The binder covers a patch of short strands and loops on CheW, a chemotaxis protein from Minwuia. This surface mixes nonpolar side chains with polar and charged ones. The binder is a helical miniprotein of 89 residues.

Target sequence: MKKSKDVRVGLSESRSIVTSFLGSQMFGLPILSVNDIIRSQALTRVPLAPPEVAGVLNLRGRVVTAIDMRRRFGMPPSESRDKISIVAVHNGEWYSLLFDRVGEVVPVDRVVFEPNPPTLKPQLAELSTCVAKLPDALMVILDIGKVLSIGSDLPVLSEA

Starting binder: QTREEVVRALREIVREQLAEVRRQIEAGEYESPPEYREERAANGESSTPTAEEQIVYDAKAIARIFFRLLGDSFFSRDEIEREILEELR

The two are predicted to dock like this:
């Protein structure tokens, strides 16, 4: 694998990948970026936050921003009532990433990483570093830094 | 939404979140973030903050979150932080 800084830092220090799903699409997150995996909790909406921000929650005394991953990727909403929160950490900041479900933890030496194929949807390619081929699935490896690059272009407040 | 409505909503969120933090500290359920303990040690302070130091730290963290989420269209970071820290008075 060509040495991407993001891929190398996350994967070389993480021995495993946490798998997650939005519909049938599989994603991978380096395990060292994952702080916890919990059922989603009630959220408090933040007025005028970007649409991909589902809200904020208090997780063990800490206010954490929740990201709706379907909205982050431009995917339609799920009818699923239950969502799973992957609590991720990036540069000391905690986020709740909302997925449809969580899969298995896969050792990094059990998969082959490849550059994003040209057929990968642009919305996925923009927020990923590479893919991993599994026997029956293509796993998109998330670039946590890019996923969490929100908020700098917030909508202008409308005057009443 | 007007600026005043946004400020009111943010102050309510802050009040609720800081009350929960204080409840957890009083119940012995709260652990200071490792990055805050490291920051304190780097500054020559005790690595274990007092309850009030922890509350101020959390209030500033909330301000940073809101500034990141809302941007600087109507609020500077200092304005958001000032509004949030007023909930500690």
């Amino acid at each position: 694998m060509k040495k991407s800084k993001d891929v190398r830092v996350g994967l070389s220090e993480s021995r495993s990948i946490v798998t997650s799903f939005l519909g049938s699409q599989m994603f991978g997150l380096p395990i060292l970026s994952v702080n916890d995996i919990i059922r989603s909790q009630a959220l408090t909406r933040v007025p005028l936050a970007p649409p991909e921000v589902a809200g904020v929650l208090n997780l063990r005394g800490r206010v954490v921003t929740a990201i709706d991953m379907r909205r982050r990727f431009g995917m339609p909403p799920s009818e699923s009532r239950d969502k799973i929160s992957i609590v991720a950490v990036h540069n000391g900041e905690w986020y709740s990433l909302l997925f449809d479900r969580v899969g298995e933890v896969v050792p990094v030496d059990r998969v082959v990483f490849e550059p994003n194929p040209p057929t990968l949807k642009p919305q996925l390619a923009e927020l990923s570093t590479c893919v991993a081929k599994l026997p029956d699935a293509l796993m998109v490896i998330l670039d946590i830094g890019k996923v969490l690059s929100i908020g700098s272009d917030l909508p202008v407040l409308s005057e009443a | 939404q007007t600026r005043e409505e946004v400020v009111r909503a943010l102050r309510e969120i802050v009040r609720e979140q800081l009350a929960e933090v204080r409840r957890q500290i009083e119940a012995g359920e709260y652990e200071s973030p490792p990055e805050y303990r490291e920051e304190r040690a780097a500054n020559g302070e005790s690595s274990t903050p007092t309850a009030e130091e922890q509350i101020v730290y959390d209030a500033k963290a909330i301000a940073r979150i809101f500034f990141r989420l809302l941007g600087d269209s109507f609020f500077s970071r200092d304005e958001i932080e000032r509004e949030i820290l007023e909930e500690l008075r």

Every structure here, and every gain or loss, is a computational estimate rather than a measurement. Each variant is compared with the baseline, the best design so far. Numbered residues belong to the binder unless marked as the target's.

## Variant 1

Q: What happens with histidine in place of Ala9, leucine in place of Val21 and tyrosine in place of Asn43?

A: Predicted binding is much weaker. In the baseline's first helix, Ala9 rests on target Pro47 and Val21 on target Gly61, while Asn43 in the second helix has no lasting contact. All three side chains grow, but the variant cannot be placed reliably, so no single swap can be blamed.

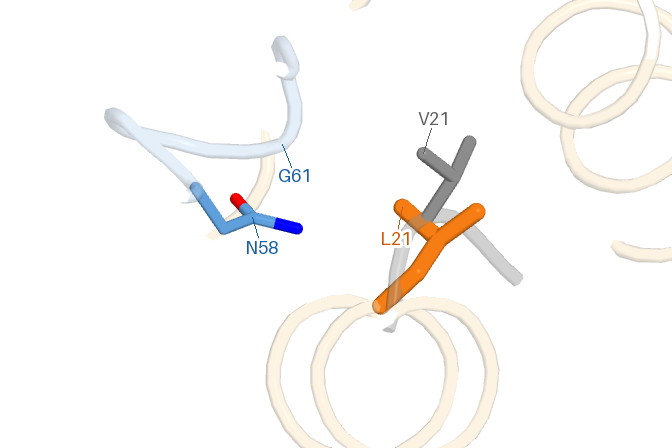
Leucine replaces Val21 near target Asn58 and Gly61, with the old side chain gray, the new one orange and target residues blue. Here and below, any dashes link polar atoms that lie close in one sampled model; the discussion ignores those that don't recur across predictions.

## Variant 2

Q: How does the binder fare with leucine in place of Gln1, tyrosine in place of Pro34 and tyrosine in place of Arg64?

A: The calculation strongly disfavors it. Gln1 and Pro34 only graze the target, but Arg64, in the third helix, forms a salt bridge with target Glu93. Tyrosine cannot supply that charge, a plausible cost, though the variant's position is too uncertain to tell.

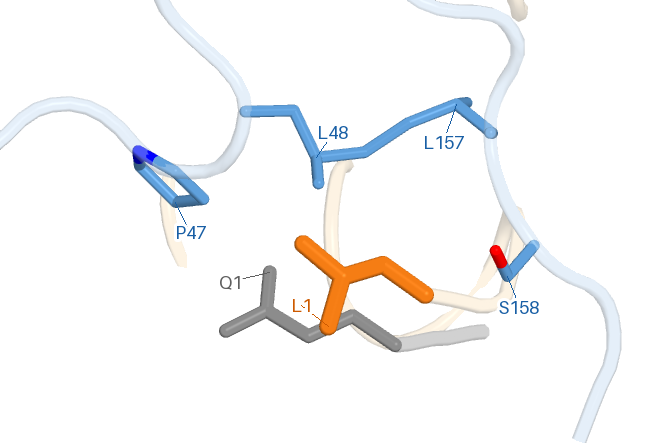
Leucine replaces Gln1 near target Pro47 and Leu48, overlaid on the baseline pose.

## Variant 3

Q: What follows from methionine in place of Ile13, histidine in place of Phe66 and lysine in place of Leu70?

A: Computed binding drops sharply, and no dependable pose emerges. The original residues lie against target Thr44, Val46 and Leu48, respectively. Histidine and lysine probably suit this largely nonpolar stretch poorly.

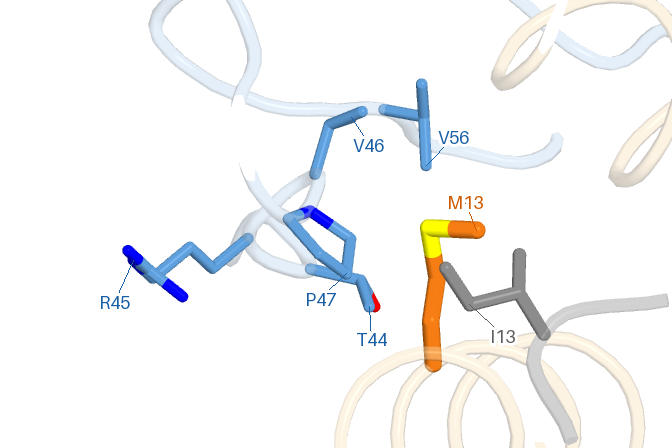
Methionine replaces Ile13 near target Thr44, Val46 and Pro47.

## Variant 4

Q: What is the effect of aspartate in place of Gly28, leucine in place of Glu39 and leucine in place of Asp72?

A: The variant is predicted to bind far more tightly and becomes the baseline. None of these positions, two in loops and one in the second helix, holds a steady contact before or after, so direct contacts do not explain the gain.

The binder does shift. Ile13 now reaches target Val46 and Pro47, and Gln1 settles on target Leu48. Gln17 gives up its hydrogen bond to target Asn58 and its contact with target Val63, and Gln24 loses its bond to the backbone of target Gly61.

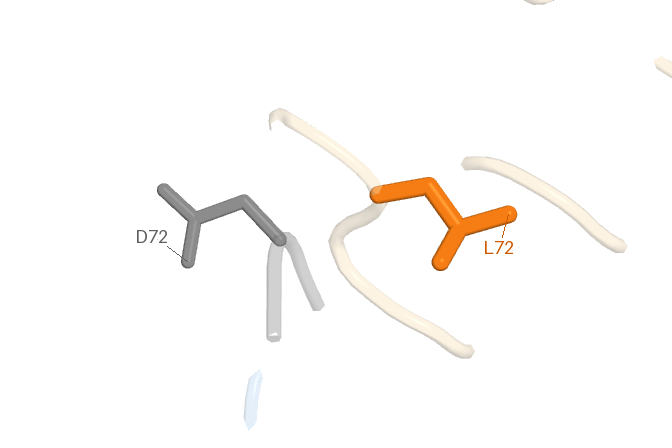
Leucine replaces Asp72, with no target residue near enough to draw.

## Variant 5

Q: What comes of tyrosine in place of Glu16, histidine in place of Pro33 and glutamate in place of Ile62?

A: These swaps are predicted to weaken binding greatly. The original residues touch target Thr44, Gly61 and Val63, respectively. The new arrangement is unresolved, but putting a charge where Ile62 meets a nonpolar valine is a likely liability.

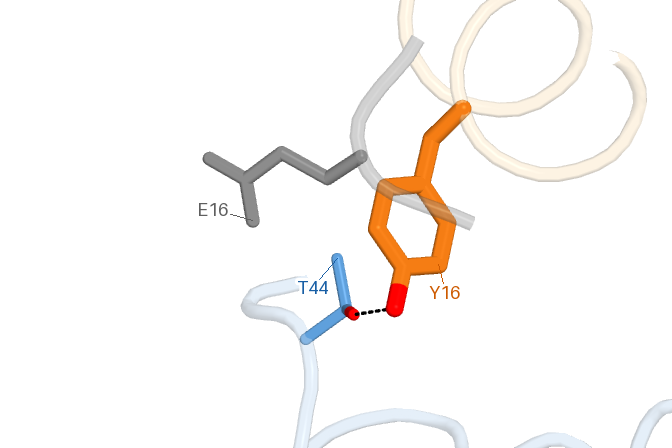
Tyrosine replaces Glu16 beside target Thr44.

## Variant 6

Q: How does the design respond to leucine in place of Ala9, aspartate in place of Phe66 and valine in place of Arg77?

A: Predicted binding is far weaker, with no trustworthy placement. Arg77, in the fourth helix, has no regular partner, whereas Ala9 meets target Pro47 and Phe66 covers target Val46. As in variant 3, a polar replacement for Phe66 may forfeit useful hydrophobic packing.

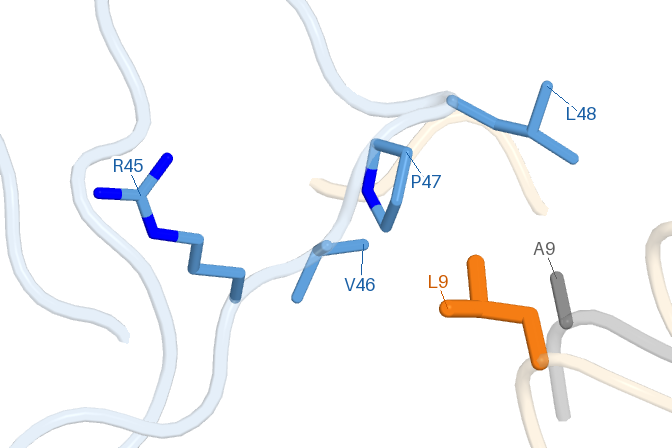
Leucine replaces Ala9 near target Val46, Pro47 and Leu48.

## Variant 7

Q: What happens with leucine in place of Val21, leucine in place of Tyr30 and valine in place of Ala63?

A: Computed binding goes up, and all three swaps are carried forward. Leu21 brushes target Asn58 and Gly61, where valine brushed only the former. In the loop, Leu30 skims target Arg60 and Gly61, giving up tyrosine's firmer contact with the glycine. Position 63 still has no stable partner.

The gains appear elsewhere: Glu31 forms a salt bridge with target Arg60, and Gln54 hydrogen-bonds to the backbone of target Gly61. The smaller residue at 30 may let the loop settle differently, though no swap is tested alone.

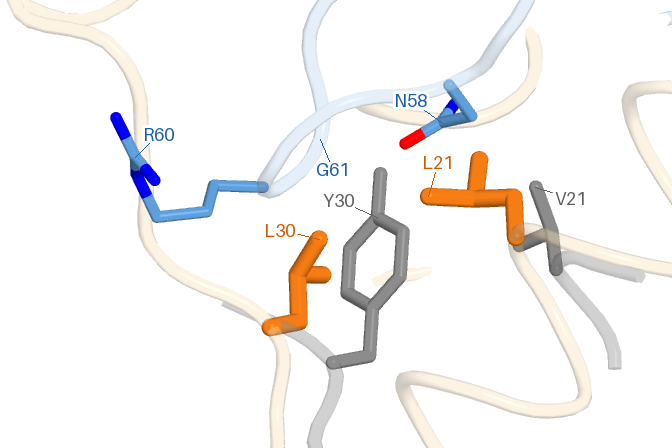
Leucines replace Tyr30 and Val21 near target Asn58, Arg60 and Gly61.

## Variant 8

Q: What results from histidine in place of Ala9, tyrosine in place of Asn43 and alanine in place of Leu70?

A: The calculation favors this variant, making it the new baseline. His9 spans target Pro47 and Leu48, where alanine reached only the proline. Ala70 keeps target Leu48 but releases target Ala49, and Tyr43 makes no steady contact.

Gln24 and the backbone of Glu31 gain hydrogen bonds to the backbone of target Arg60. Phe66 adds target Pro47, while Leu69 leaves target Thr65. His9 and Tyr43 also appear in variant 1, so their effect seems to depend on the surrounding sequence. Shrinking residue 70 may make room for the histidine.

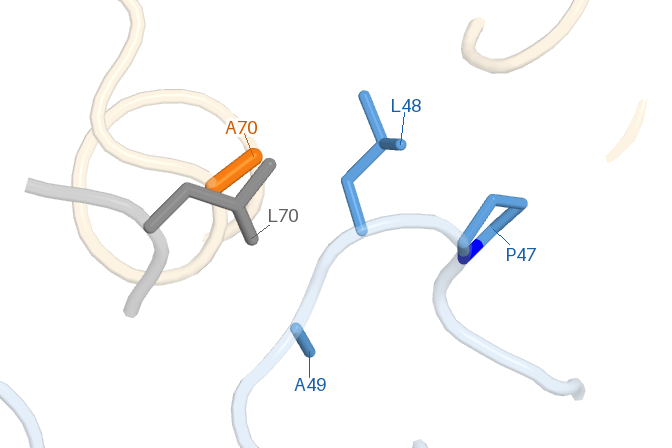
Alanine replaces Leu70 near target Pro47, Leu48 and Ala49.

## Variant 9

Q: What do proline in place of Ile13, methionine in place of Gln24 and methionine in place of Leu69 do?

A: Computed binding falls steeply, leaving the pose undetermined. Ile13 lies across target Thr44, Val46 and Pro47, and proline tends to break a helix. Methionine cannot reproduce Gln24's hydrogen bonds to the target backbone at Asn58, Arg60 and Gly61. Changing Leu69, which sits on target Val53, is chemically milder.

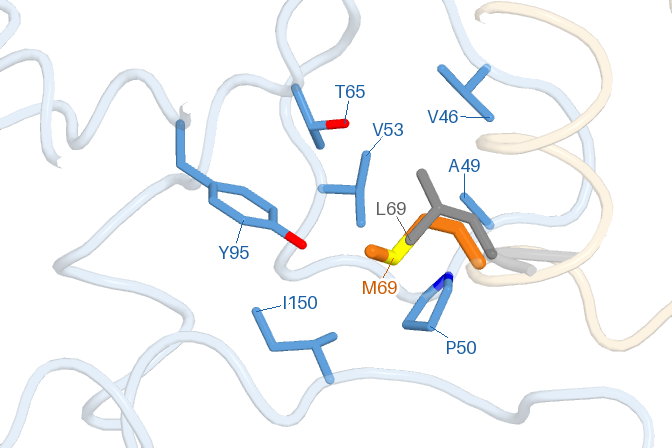
Methionine replaces Leu69 near target Val53, Thr65 and Tyr95.

## Variant 10

Q: How does the binder do with tyrosine in place of Leu30, tryptophan in place of Glu31 and leucine in place of Ser73?

A: It is predicted to bind much more weakly. Trp31 only grazes target Arg60 and Gly61, losing glutamate's salt bridge and backbone hydrogen bond. Tyr30 loses leucine's light touch, and position 73 engages nothing either way. The binder shifts, and Gln24 lets go of the target backbone at Arg60 and Gly61, suggesting that the loop supports neighboring bonds.

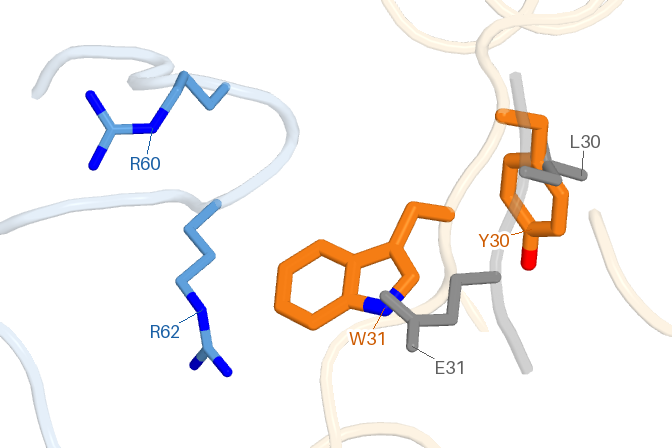
Tryptophan replaces Glu31 and tyrosine replaces Leu30 near target Arg60 and Arg62, with the old binder overlaid on the new pose.

## Variant 11

Q: What about proline in place of Gln1, arginine in place of Glu16 and proline in place of Leu30?

A: The variant is heavily disfavored by the calculation. Pro1 still meets target Leu48. Arg16 touches target Thr44 but lacks glutamate's hydrogen bond to it. Pro30 drifts from the target, and Glu31 and Gln24 lose bonds to the target backbone at Arg60 and Gly61, respectively, perhaps because proline constrains the loop.

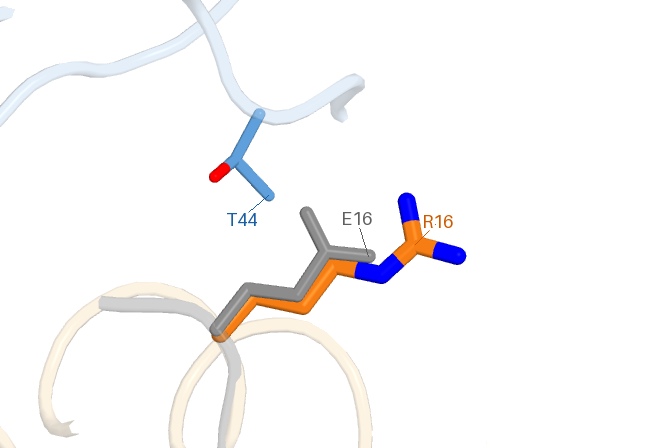
Arginine replaces Glu16 beside target Thr44.

## Variant 12

Q: What is the outcome of tyrosine in place of Gln1, tryptophan in place of Glu31 and valine in place of Glu35?

A: Predicted binding is weaker. Tyr1 keeps the contact with target Leu48, but Phe66 slips off target Pro47. The neutral replacements remove the salt bridges from Glu31 to target Arg60 and from Glu35 to target Arg62, the likeliest cost. The contacts do not explain why this decline is smaller than variant 10's.

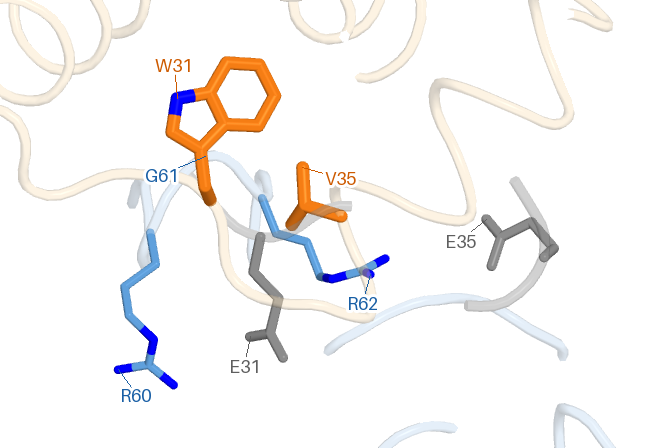
Tryptophan replaces Glu31 and valine replaces Glu35 near target Arg60, Gly61 and Arg62.

## Variant 13

Q: What follows from tyrosine in place of Gln17, glutamate in place of Pro33 and tryptophan in place of Phe66?

A: Computed binding goes down substantially. In this baseline, Gln17 hydrogen-bonds to target Thr44 and to the target backbone at Val56 and Asn58. Tyr17 trades these for a bond to target Asn58 and packing on target Val63. Glu33 loses proline's contact with target Arg62.

Trp66 adds target Leu48 and a bond to the backbone of target Pro47. However, the pose moves, Ile13 and Glu16 loosen their hold on target Thr44, and Gln24 loses its bond to target Asn58. Bulkier rings may gain contacts at their neighbors' expense.

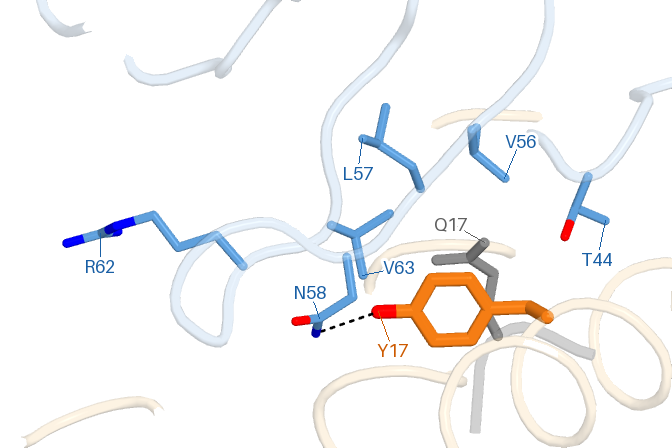
Tyrosine replaces Gln17 among target Thr44, Val56, Leu57, Asn58 and Val63.

## Variant 14

Q: What happens with leucine in place of Gln1, methionine in place of His9 and tyrosine in place of Ala70?

A: The set is predicted to weaken binding markedly. All three original residues gather around target Leu48. A tyrosine at 70 could crowd that spot, but without a credible pose this remains a guess.

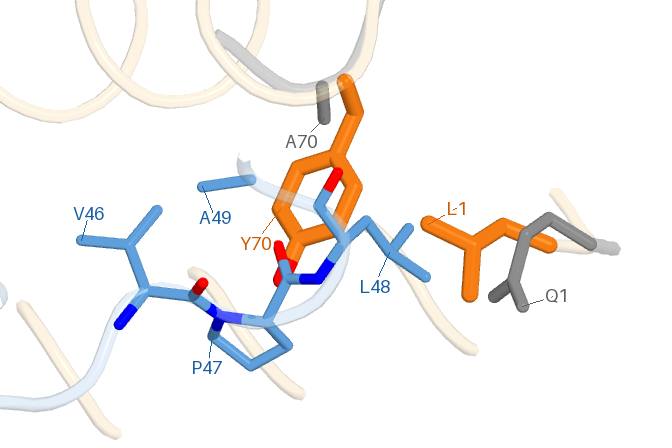
Tyrosine replaces Ala70 and leucine replaces Gln1 near target Pro47, Leu48 and Ala49, overlaid on the baseline pose.

## Variant 15

Q: How do leucine in place of His9, proline in place of Glu29 and alanine in place of Asp58 play out?

A: Predicted binding is much weaker. Leu9 preserves contact with target Pro47 and Leu48, while Pro29 loses a faint touch on target Arg60. In the third helix, Ala58 cannot make aspartate's hydrogen bond to target Asn58 and scarcely reaches target Val63. Glu31 and Gln54 also lose bonds to the target backbone, and Phe66 leaves target Pro47. The lost hydrogen bonds probably contribute.

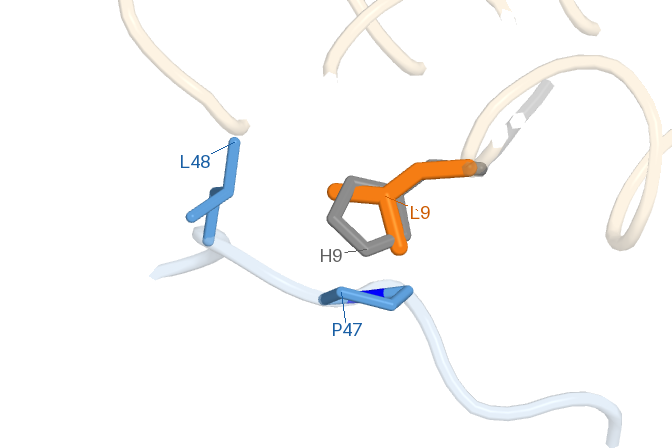
Leucine replaces His9 beside target Pro47 and Leu48.

## Variant 16

Q: What comes of phenylalanine in place of Gln17, glutamine in place of Tyr57 and asparagine in place of Asp58?

A: The binder is predicted to bind more weakly. Phe17 keeps glutamine's packing partners and adds target Asn58 and Val63, but its ring makes no hydrogen bonds. Gln57 loses a slight contact with target Arg62, and the binder's new Asn58 stays on target Val63 without bonding to target Asn58. The pose shifts, bringing Phe66 onto target Leu48 and pulling Ile13 and Glu16 off target Thr44. Extra packing apparently fails to repay the polar losses.

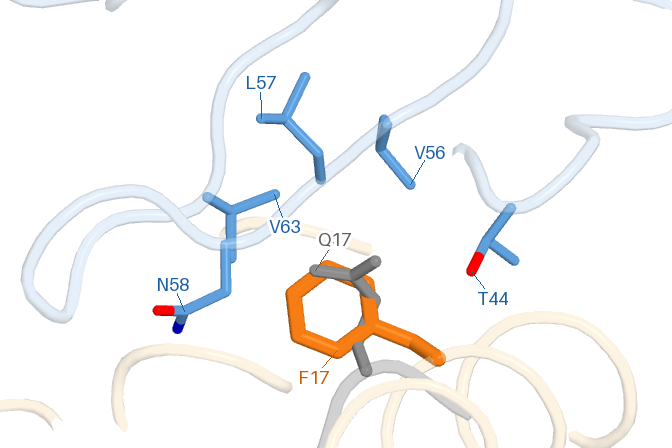
Phenylalanine replaces Gln17 among target Thr44, Val56, Leu57, Asn58 and Val63.

## Variant 17

Q: What is the effect of methionine in place of Gln17, arginine in place of Glu31 and glutamate in place of Arg64?

A: The calculation disfavors it by a wide margin. Met17 packs broadly but lacks glutamine's hydrogen bonds, and Glu16 and Gln24 lose bonds too. Both charge reversals break salt bridges: Arg31 hardly touches target Arg60, and Glu64 disengages from target Glu93. Repulsion between like charges is a reasonable explanation.

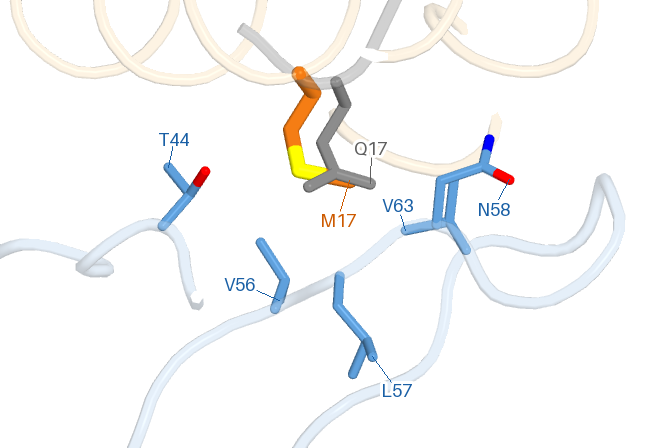
Methionine replaces Gln17 among target Thr44, Val56, Leu57, Asn58 and Val63.

## Variant 18

Q: How does the design fare with tyrosine in place of Glu31, valine in place of Pro33 and tryptophan in place of Phe66?

A: Computed binding goes down a long way, and the binder cannot be positioned with confidence. Tyrosine cannot form Glu31's salt bridge with target Arg60. The other swaps alter Pro33's contact with target Arg62 and enlarge the ring over target Val46 and Pro47, so the cause may be shared.

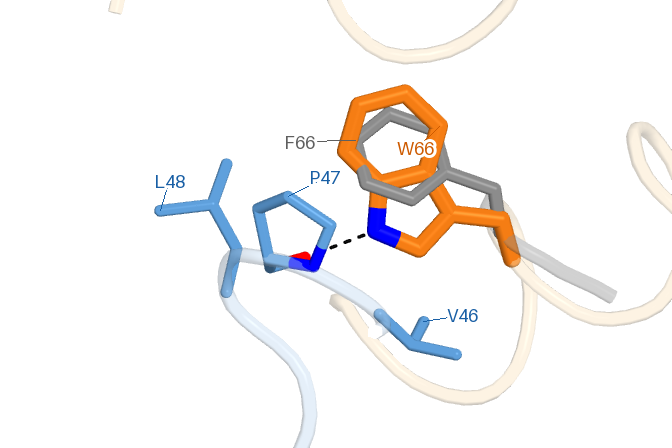
Tryptophan replaces Phe66 near target Val46, Pro47 and Leu48.

## What the target asks of a binder

The best design is variant 8, which also carries the swaps from variants 4 and 7. Its modelled interface is confident, and its predicted binding is far stronger than the starting design's.

Final binder: QTREEVVRHLREIVREQLAELRRQIEADELESPPEYRELRAAYGESSTPTAEEQIVYDAKAIVRIFFRLAGLSFFSRDEIEREILEELR

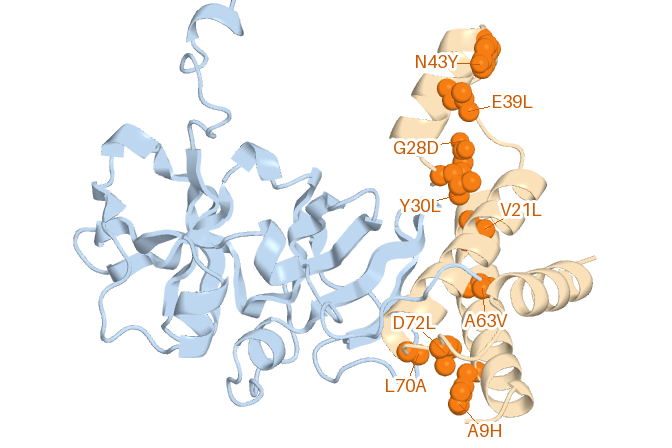
The final complex shows the target in pale blue, the binder in pale orange and the side chains changed from the start as orange spheres.

Because swaps come in threes, preferences at single positions are inferences. On the target's nonpolar surface, the predictions favor fitted hydrophobic packing. Ile13 and Phe66 cover target Val46 and Pro47, Leu69 meets target Val53, and Ile62 and Ile65 rest on target Val63. Around target Leu48, they favor His9 together with a small Ala70.

Along target Thr44 and the stretch from target Val56 to Gly61, they favor hydrogen-bonding side chains: Glu16, Gln17, Gln24, Gln54 and Asp58. Charged sites call for opposite charges, with Glu31 and Glu35 facing target Arg60 and Arg62, and Arg64 facing target Glu93. Nearby, Arg68 hydrogen-bonds to target Tyr95.

The calculations argue against removing or reversing those charges, trading Gln17's hydrogen bonds for bulk, and putting polar residues or tryptophan at 66. New prolines in the first helix or the following loop also accompany large predicted losses. Positions without direct contacts still deserve attention, since the largest computed gain comes from swaps at three of them.